A minibinder for a ricin domain protein

The target is a RICIN domain-containing protein from Kitasatospora purpeofusca, possibly just one domain of it.

Target sequence: MSRSMHRSMRRLTALGTTAILGALTLTAAPSASAGDTGSNYTCDPILYRIKAANRPAFNELALTVALSPGNHGSVIQYQWSGESNQKWQVCRKPLSDGTQQVVFRDAWRHWCADIDHDGRDVGVWLITVGCDDKNVPDQQKFTLLTIPGTNYTAIRAVSSGKWLAAQSFDTNGSQVVLSNSIDLWVLEMA

Starting binder, 88 residues: MLSLEEQKEYIREKMAEVAKYNPDYGEVLKEQVIEDLESAPEEKRNRKFAEYRKAYEDFEKKIEKAPPEDHDAVVGELFVKFVKVMRV

Structure prediction before any mutation:
């Protein structure tokens, strides 16, 4: 799996970014230079919405840093409102095998997506914690598998090899967790 | 109606054919579909298998007619259909 995945991901990681006016500049400008996460990562110049794909009941759920007391700072899929806790900086590090590792930094607190307690089991939550720009830990590293001929992307946690998926597929507010099953997302200019 | 082992063998054979067009995706799809079939109760598993087989048969017809520059898109269409079946 890993050898084949690396080749496919290298071929398929041609996610283009096009700066959209005004709002991106305002949202990113104060923190753009501080958005680099470690010496070998380069952050894309836009903020992303990371939208959940193919939800029959909800067509605008996006990765969101949760604000409720019971799950504050964790990552959920939630109805898009355009607030900073639903926008992400994506920073990329090329690897020697031609694949890219990515870090997701939220636009609200500028914290990094992380696997809770570096857990490896199905159901472990995706959370946010303070970034370590000099030493990105493995639980904050992800790889992207872009599906050919589509705008869909699967997201894989480096530390466990498992996929990011909504725990409850078509539910507003579902936690995003580690899963053995692939879920699909759309990374697009916020 | 095919047994679980026969369904898994079907998937192995057909994902090997997909791998001729895209080796990385054939392997990923094989592993994902087999795990999905193994985890589903028998009645749900049979409905899922029927959907997987239908999607592959459509892929087979489409890939046969597709010029090489379209092969990635046709493989991607199959991938998306399979993921939709997995998530149900």
């Amino acid at each position: 799996m890993s050898r084949s995945m690396h080749r496919s991901m290298r071929r398929l990681t041609a996610l283009g970014t096009t700066a959209i006016l005004g709002a991106l500049t305002l949202t990113a400008a104060p923190s753009a230079s501080a958005g680099d996460t470690g010496s070998n990562y380069t952050c894309d110049p836009i903020l992303y919405r990371i939208k959940a794909a193919n939800r029959p009941a909800f067509n605008e759920l996006a990765l969101t840093v949760a604000l409720s007391p019971g799950n504050h700072g964790s990552v959920i899929q939630y109805q898009w409102s355009g607030e900073s806790n639903q926008k992400w900086q994506v920073c990329r590090k090329p690897l020697s095998d031609g694949t890219q590792q990515v870090v997701f930094r939220d636009a609200w607190r500028h914290w990094c997506a992380d696997i809770d307690h570096d857990g490896r089991d199905v159901g472990v939550w995706l959370i946010t914690v303070g970034c370590d720009d000099k030493n990105v830990p493995d639980q904050q590293k992800f790889t992207l598998l872009t599906i050919p001929g589509t705008n869909y992307t699967a997201i894989r946690a480096v530390s466990s090899g498992k996929w990011l998926a909504a725990q409850s597929f078509d539910t507003n507010g579902s936690q995003v967790v580690l899963s053995n099953s692939i879920d699909l997302w759309v990374l697009e200019m916020a | 109606m095919l047994s679980l082992e026969e369904q898994k063998e079907y998937i192995r054979e057909k994902m090997a054919e997909v791998a001729k067009y895209n080796p990385d995706y054939g392997e990923v799809l094989k592993e994902q579909v087999i795990e999905d079939l193994e985890s589903a109760p028998e009645e749900k598993r049979n409905r899922k298998f029927a959907e997987y087989r239908k999607a592959y048969e459509d892929f087979e017809k489409k890939i046969e007619k597709a010029p090489p520059e379209d092969h990635d898109a046709v493989v991607g269409e199959l991938f998306v259909k399979f993921v939709k079946v997995m998530r149900v």

The site combines the target's strand residues L145, R156 and W163 with loops carrying I147, P148, Y152, I182 and L184. The binder faces it with helix 2, which includes positions 24 to 35, and helix 4, which includes 72 to 87. All structures and binding effects here are a computer model's plausible estimates, with nothing measured. Each round mutates the template, meaning the best design so far.

Round 1 pairs G76->N with R87->L, and predicted binding goes down. In the template, G76 grazes target I147, P148 and T150, while R87 hydrogen-bonds to the target's A166 backbone and rests against F169 and D183. The variant has no reliable pose, so crowding at 76 and lost contacts at 87 both remain possible causes.

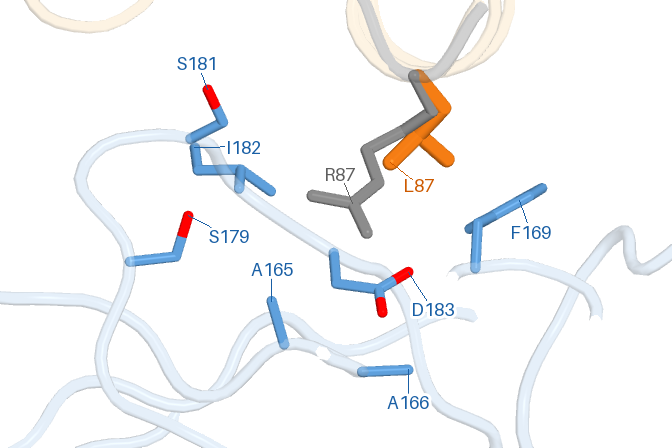
R87->L overlaid on the earlier pose, with the old side chain gray, the new one orange and target residues, including A166, F169 and D183, blue. These views use one predicted model apiece and draw its polar contacts as dashes; the text goes by what most predictions agree on, which may be fewer bonds.

Round 2 brings E35->V and D72->R, and the variant is predicted to be looser than the template. Beforehand, E35 hydrogen-bonds to target N180 and D72 lies against target P148. Valine cannot keep that bond and arginine reverses a charge, but the variant cannot be placed confidently and neither effect is isolated.

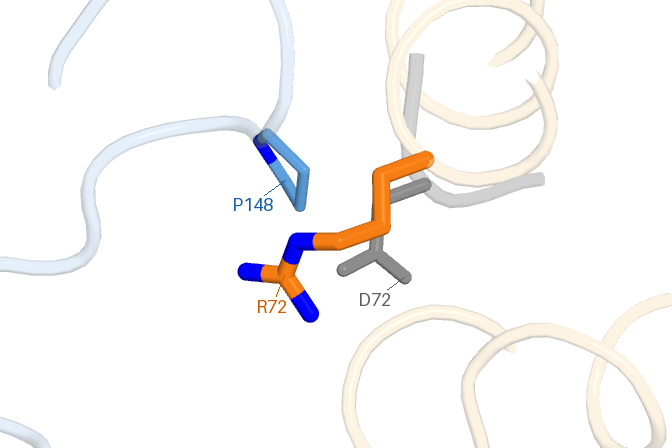
D72->R beside target P148.

For round 3's variant, D72->Q with M86->Q, predicted affinity improves greatly, making it the new template. Q72 keeps the contact with target P148 while shedding a charge. Q86 hydrogen-bonds to the target's I182 backbone, where methionine had no steady contact. Either mutation could be responsible. Elsewhere, binder V28 meets target W163 and binder E31 forms a salt bridge with target R156, while Q32 and R87 lose their bonds to the backbone at target I182 and A166.

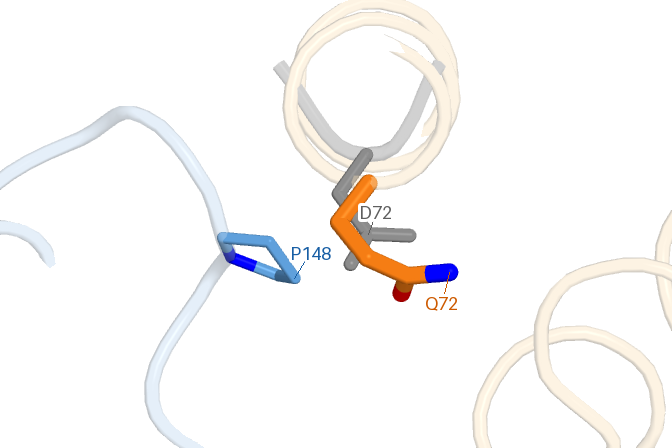
D72->Q beside target P148.

With Q32->I and G76->M in round 4, modelled binding goes down sharply. The template's Q32 sits against target W163 and I182, and its G76 skims target I147 and P148. Methionine may not fit where glycine does, though there is no trustworthy pose to confirm this.

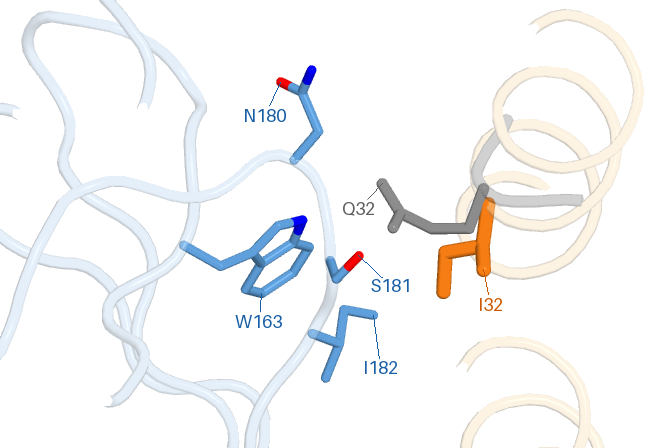
Q32->I overlaid on the earlier pose, near target W163 and I182.

Round 5 combines F79->H and R87->M, in a variant expected to be far looser than the template. F79 normally nestles among target L145, I147 and I182, while R87 touches target F169. A polar histidine may suit that greasy patch poorly, but the variant's placement is uncertain and either mutation could be at fault.

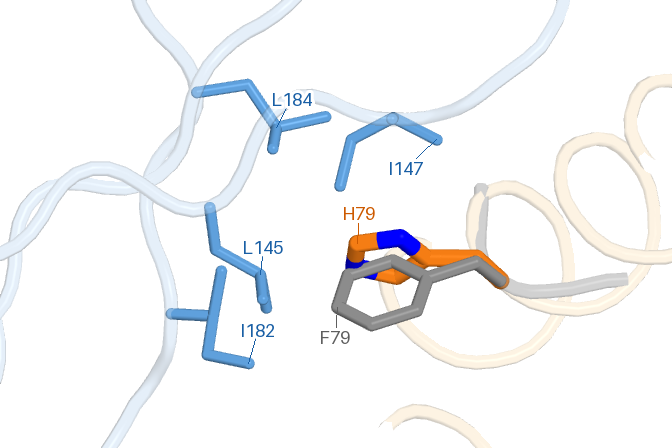
F79->H overlaid on the earlier pose, among target L145, I147 and I182.

For V83->M in round 6, computed affinity holds steady, and the template stays. Both side chains contact target I182 and L184, suggesting some freedom in hydrophobic size. Binder Q32 and R87 gain bonds to the target's I182 backbone, while the E31 salt bridge and the packing against target W163 disappear.

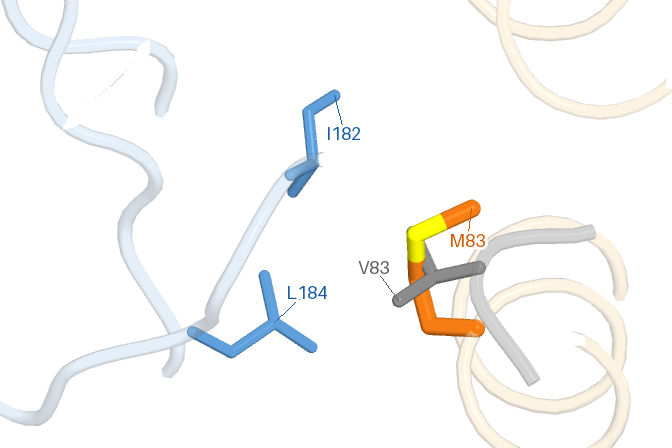
V83->M beside target I182 and L184.

Round 7 tries D24->I, and predicted binding goes up, so the template takes the isoleucine. Neither residue touches the target steadily in this comparison, leaving the gain unexplained by contacts. Removing a negative charge may help.

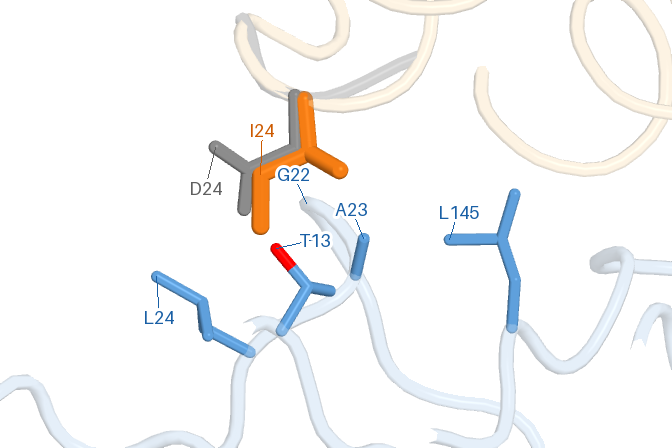
D24->I with the old binder overlaid on the new pose, near target A23, L24 and L145.

Round 8's F79->W is predicted to be far looser than the template. Phenylalanine contacts target I147 and I182, and tryptophan adds target L145 and A154. Touching more residues need not mean fitting better, and the larger ring may strain the packing between the proteins.

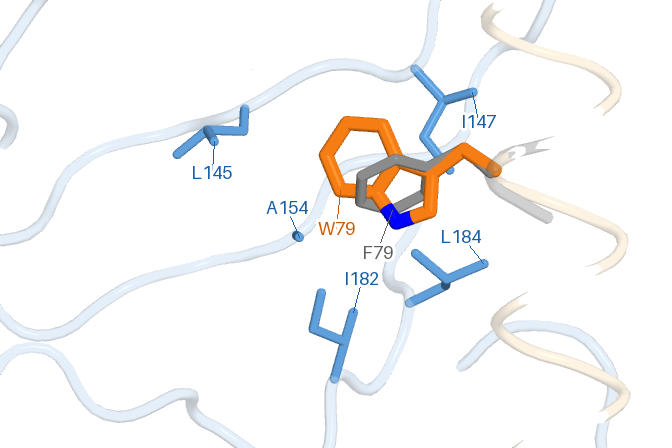
F79->W among target L145, I147, A154 and I182.

For V28->W in round 9, expected affinity declines steeply. Valine rests on target W163, and tryptophan reaches target L145 as well. However, the binder shifts, losing its E31 salt bridge and its Q72 contact with target P148. The bulky ring seems to displace both helices.

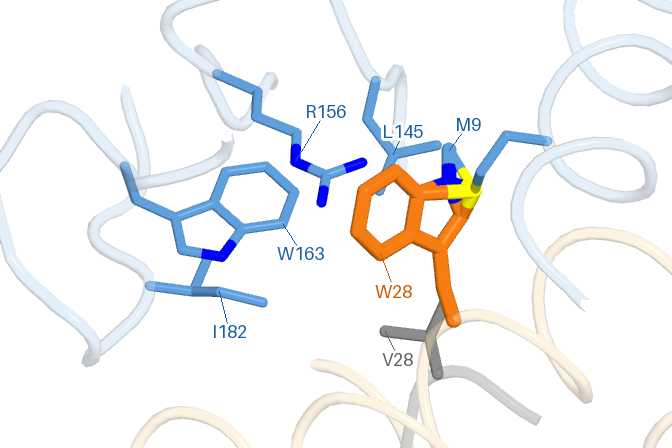
V28->W near target L145, R156 and W163.

With Q32->V in round 10, modelled binding goes up, and this becomes the template. Glutamine's hydrogen bond to target W163 is lost, but valine keeps the packing against target W163 and I182. A compact nonpolar side chain plausibly suits those hydrophobic neighbors better than an amide, which is costly to pull out of water.

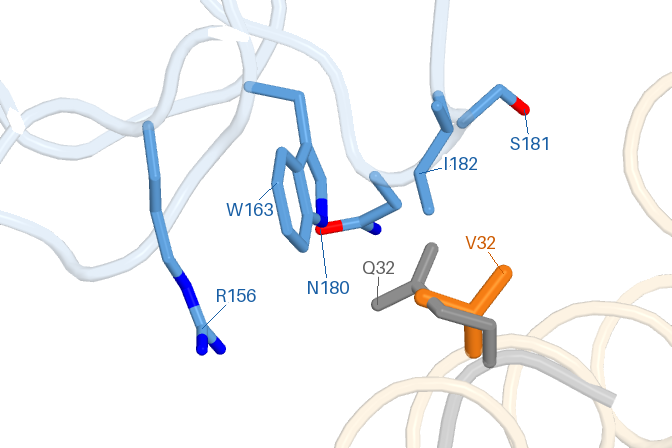
Q32->V near target W163 and I182.

Round 11's F79->A is computed to be about as tight as the template, which keeps phenylalanine. Alanine still touches target I147 but no longer reaches I182. Binder Y25 trades packing on target L145 for a bond to its backbone, and binder V28 and Q72 lose touch with target L145 and P148, respectively. Position 79 apparently tolerates shrinking much better than growing.

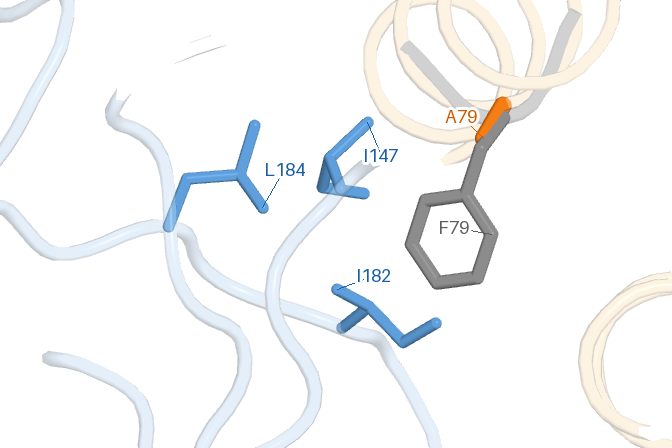
F79->A near target I147, I182 and L184.

For I24->V with A73->Q in round 12, predicted affinity holds steady, and neither is kept. In the current template, I24 leans on target D97 and T99, contacts that valine lacks. Position 73 only brushes target P148 and G149 either way. Those isoleucine contacts therefore look dispensable.

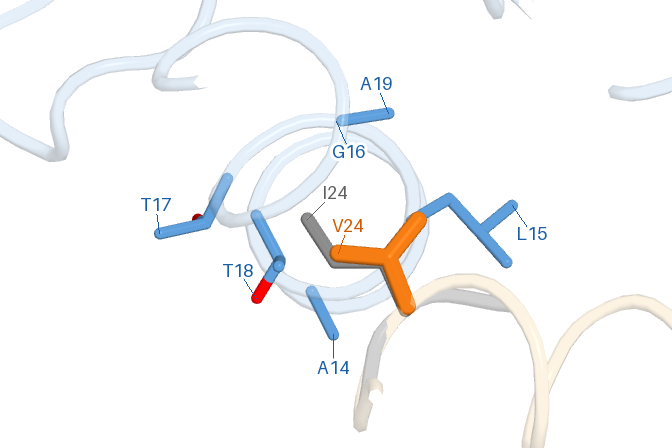
I24->V with the old binder overlaid on the new pose, near target A14 through A19.

Round 13 introduces Y25->W and L78->F, and computed binding stays put, as does the template. Tyrosine contacts target L145 and P148 and hydrogen-bonds to the T146 backbone. Tryptophan preserves that bond and the L145 contact, trading P148 for target T146, I147, A154 and I182. Position 78 makes no steady contact in either form. Both rings at 25 can donate a hydrogen bond, which may explain the tolerance.

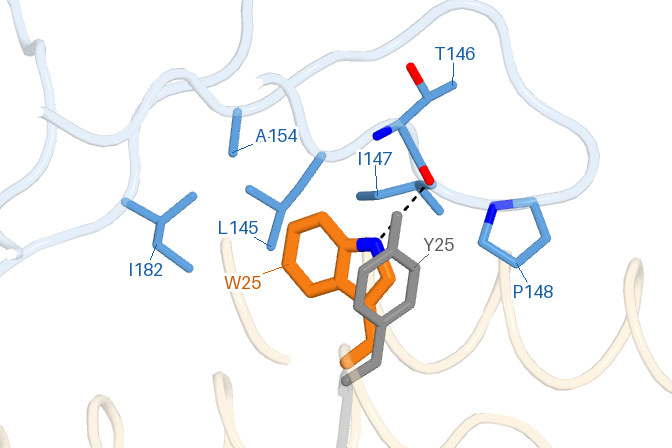
Y25->W among target L145, T146, I147 and P148.

Round 14's V80->S is expected to be looser than the template. Valine sits against target Y152, whereas serine merely grazes target I147. Binder V28 also loses target L145, and binder Q72 loses target P148. A small polar group seems a poor replacement for a hydrophobic surface against the tyrosine ring.

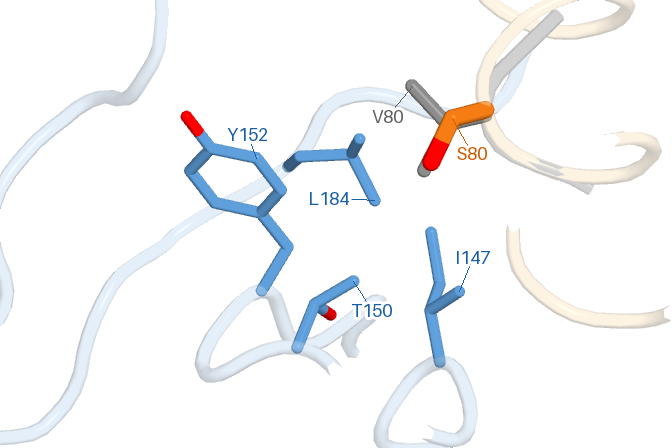
V80->S near target I147, Y152 and L184.

For V28->F in round 15, modelled affinity declines sharply. Phenylalanine retains valine's contacts with target L145 and W163 and adds R156, so lost contacts do not explain the drop. Together with the tryptophan result, it suggests that position 28 has too little room for an aromatic ring.

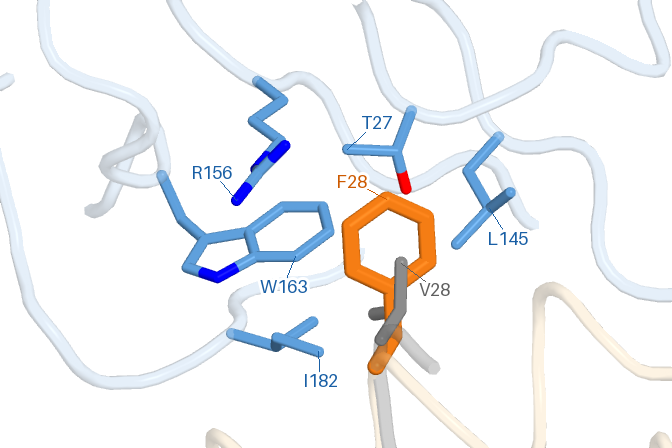
V28->F near target L145, R156 and W163.

With Q86->A in round 16, predicted binding stays put, and glutamine remains. Alanine gives up the bond to the target's I182 backbone and most of the contact with S181. Binder R87 regains target A166 and D183, perhaps compensating, amid other small packing changes. The glutamine's hydrogen bond appears optional.

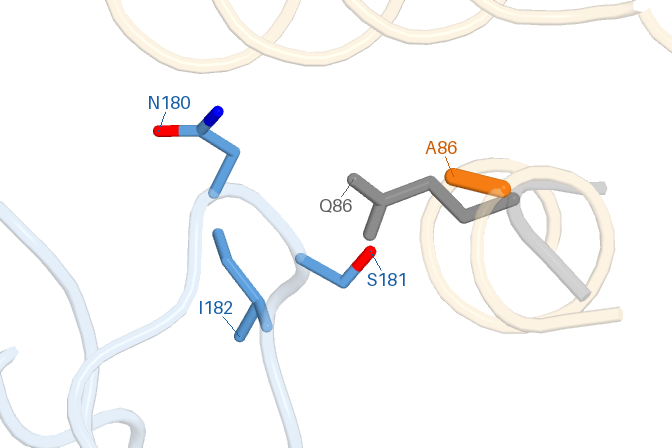
Q86->A beside target N180, S181 and I182.

Round 17's A73->V is predicted to be all but indistinguishable from the template and is not adopted. Alanine lightly touches target P148 and G149, while valine settles against G149. Firmer contact with this loop seems to add little.

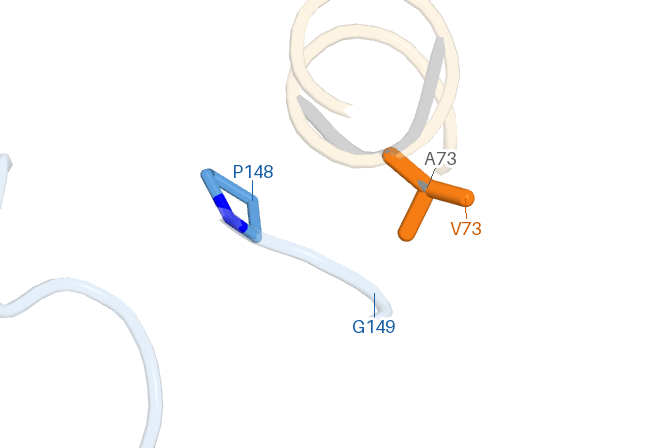
A73->V with the old binder overlaid on the new pose, beside target P148 and G149.

The best design is the template from round 10, carrying D24->I, Q32->V, D72->Q and M86->Q. It is predicted to bind far better than the start, with a confidently modelled interface.

Final sequence: MLSLEEQKEYIREKMAEVAKYNPIYGEVLKEVVIEDLESAPEEKRNRKFAEYRKAYEDFEKKIEKAPPEDHQAVVGELFVKFVKVQRV

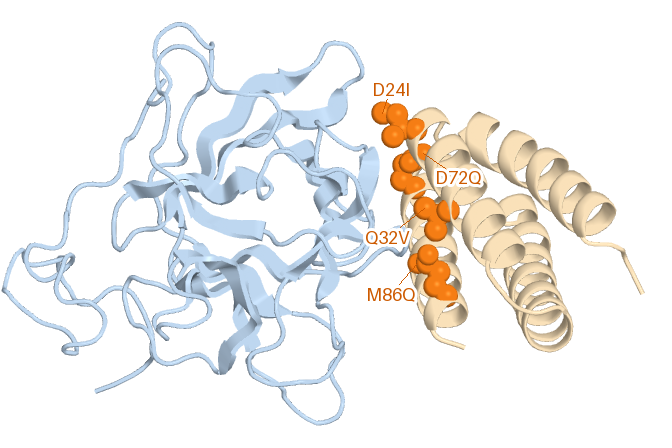
The final complex, with the target pale blue, the binder pale orange and side chains that differ from the start as orange spheres.

The predictions favor a binder that covers this target's hydrophobic patch with mostly compact side chains. On helix 2, that means valines at 28 and 32 against target W163, and a hydrogen-bonding aromatic at 25 beside the target's T146 backbone. On helix 4, it means valine at 80 against target Y152, valine or methionine at 83 against target I182 and L184, and phenylalanine or alanine at 79.

Around that core, the favored design has a nonpolar residue at 24 and glutamines at 72 and 86, though alanine also serves at 86. It pairs E31 with target R156, E35 with target N180 and R87 with target F169. The predictions argue against aromatic rings at binder position 28, tryptophan at 79 and serine at 80. Keeping the binder's G76 also looks prudent, although it is only ever changed alongside another mutation.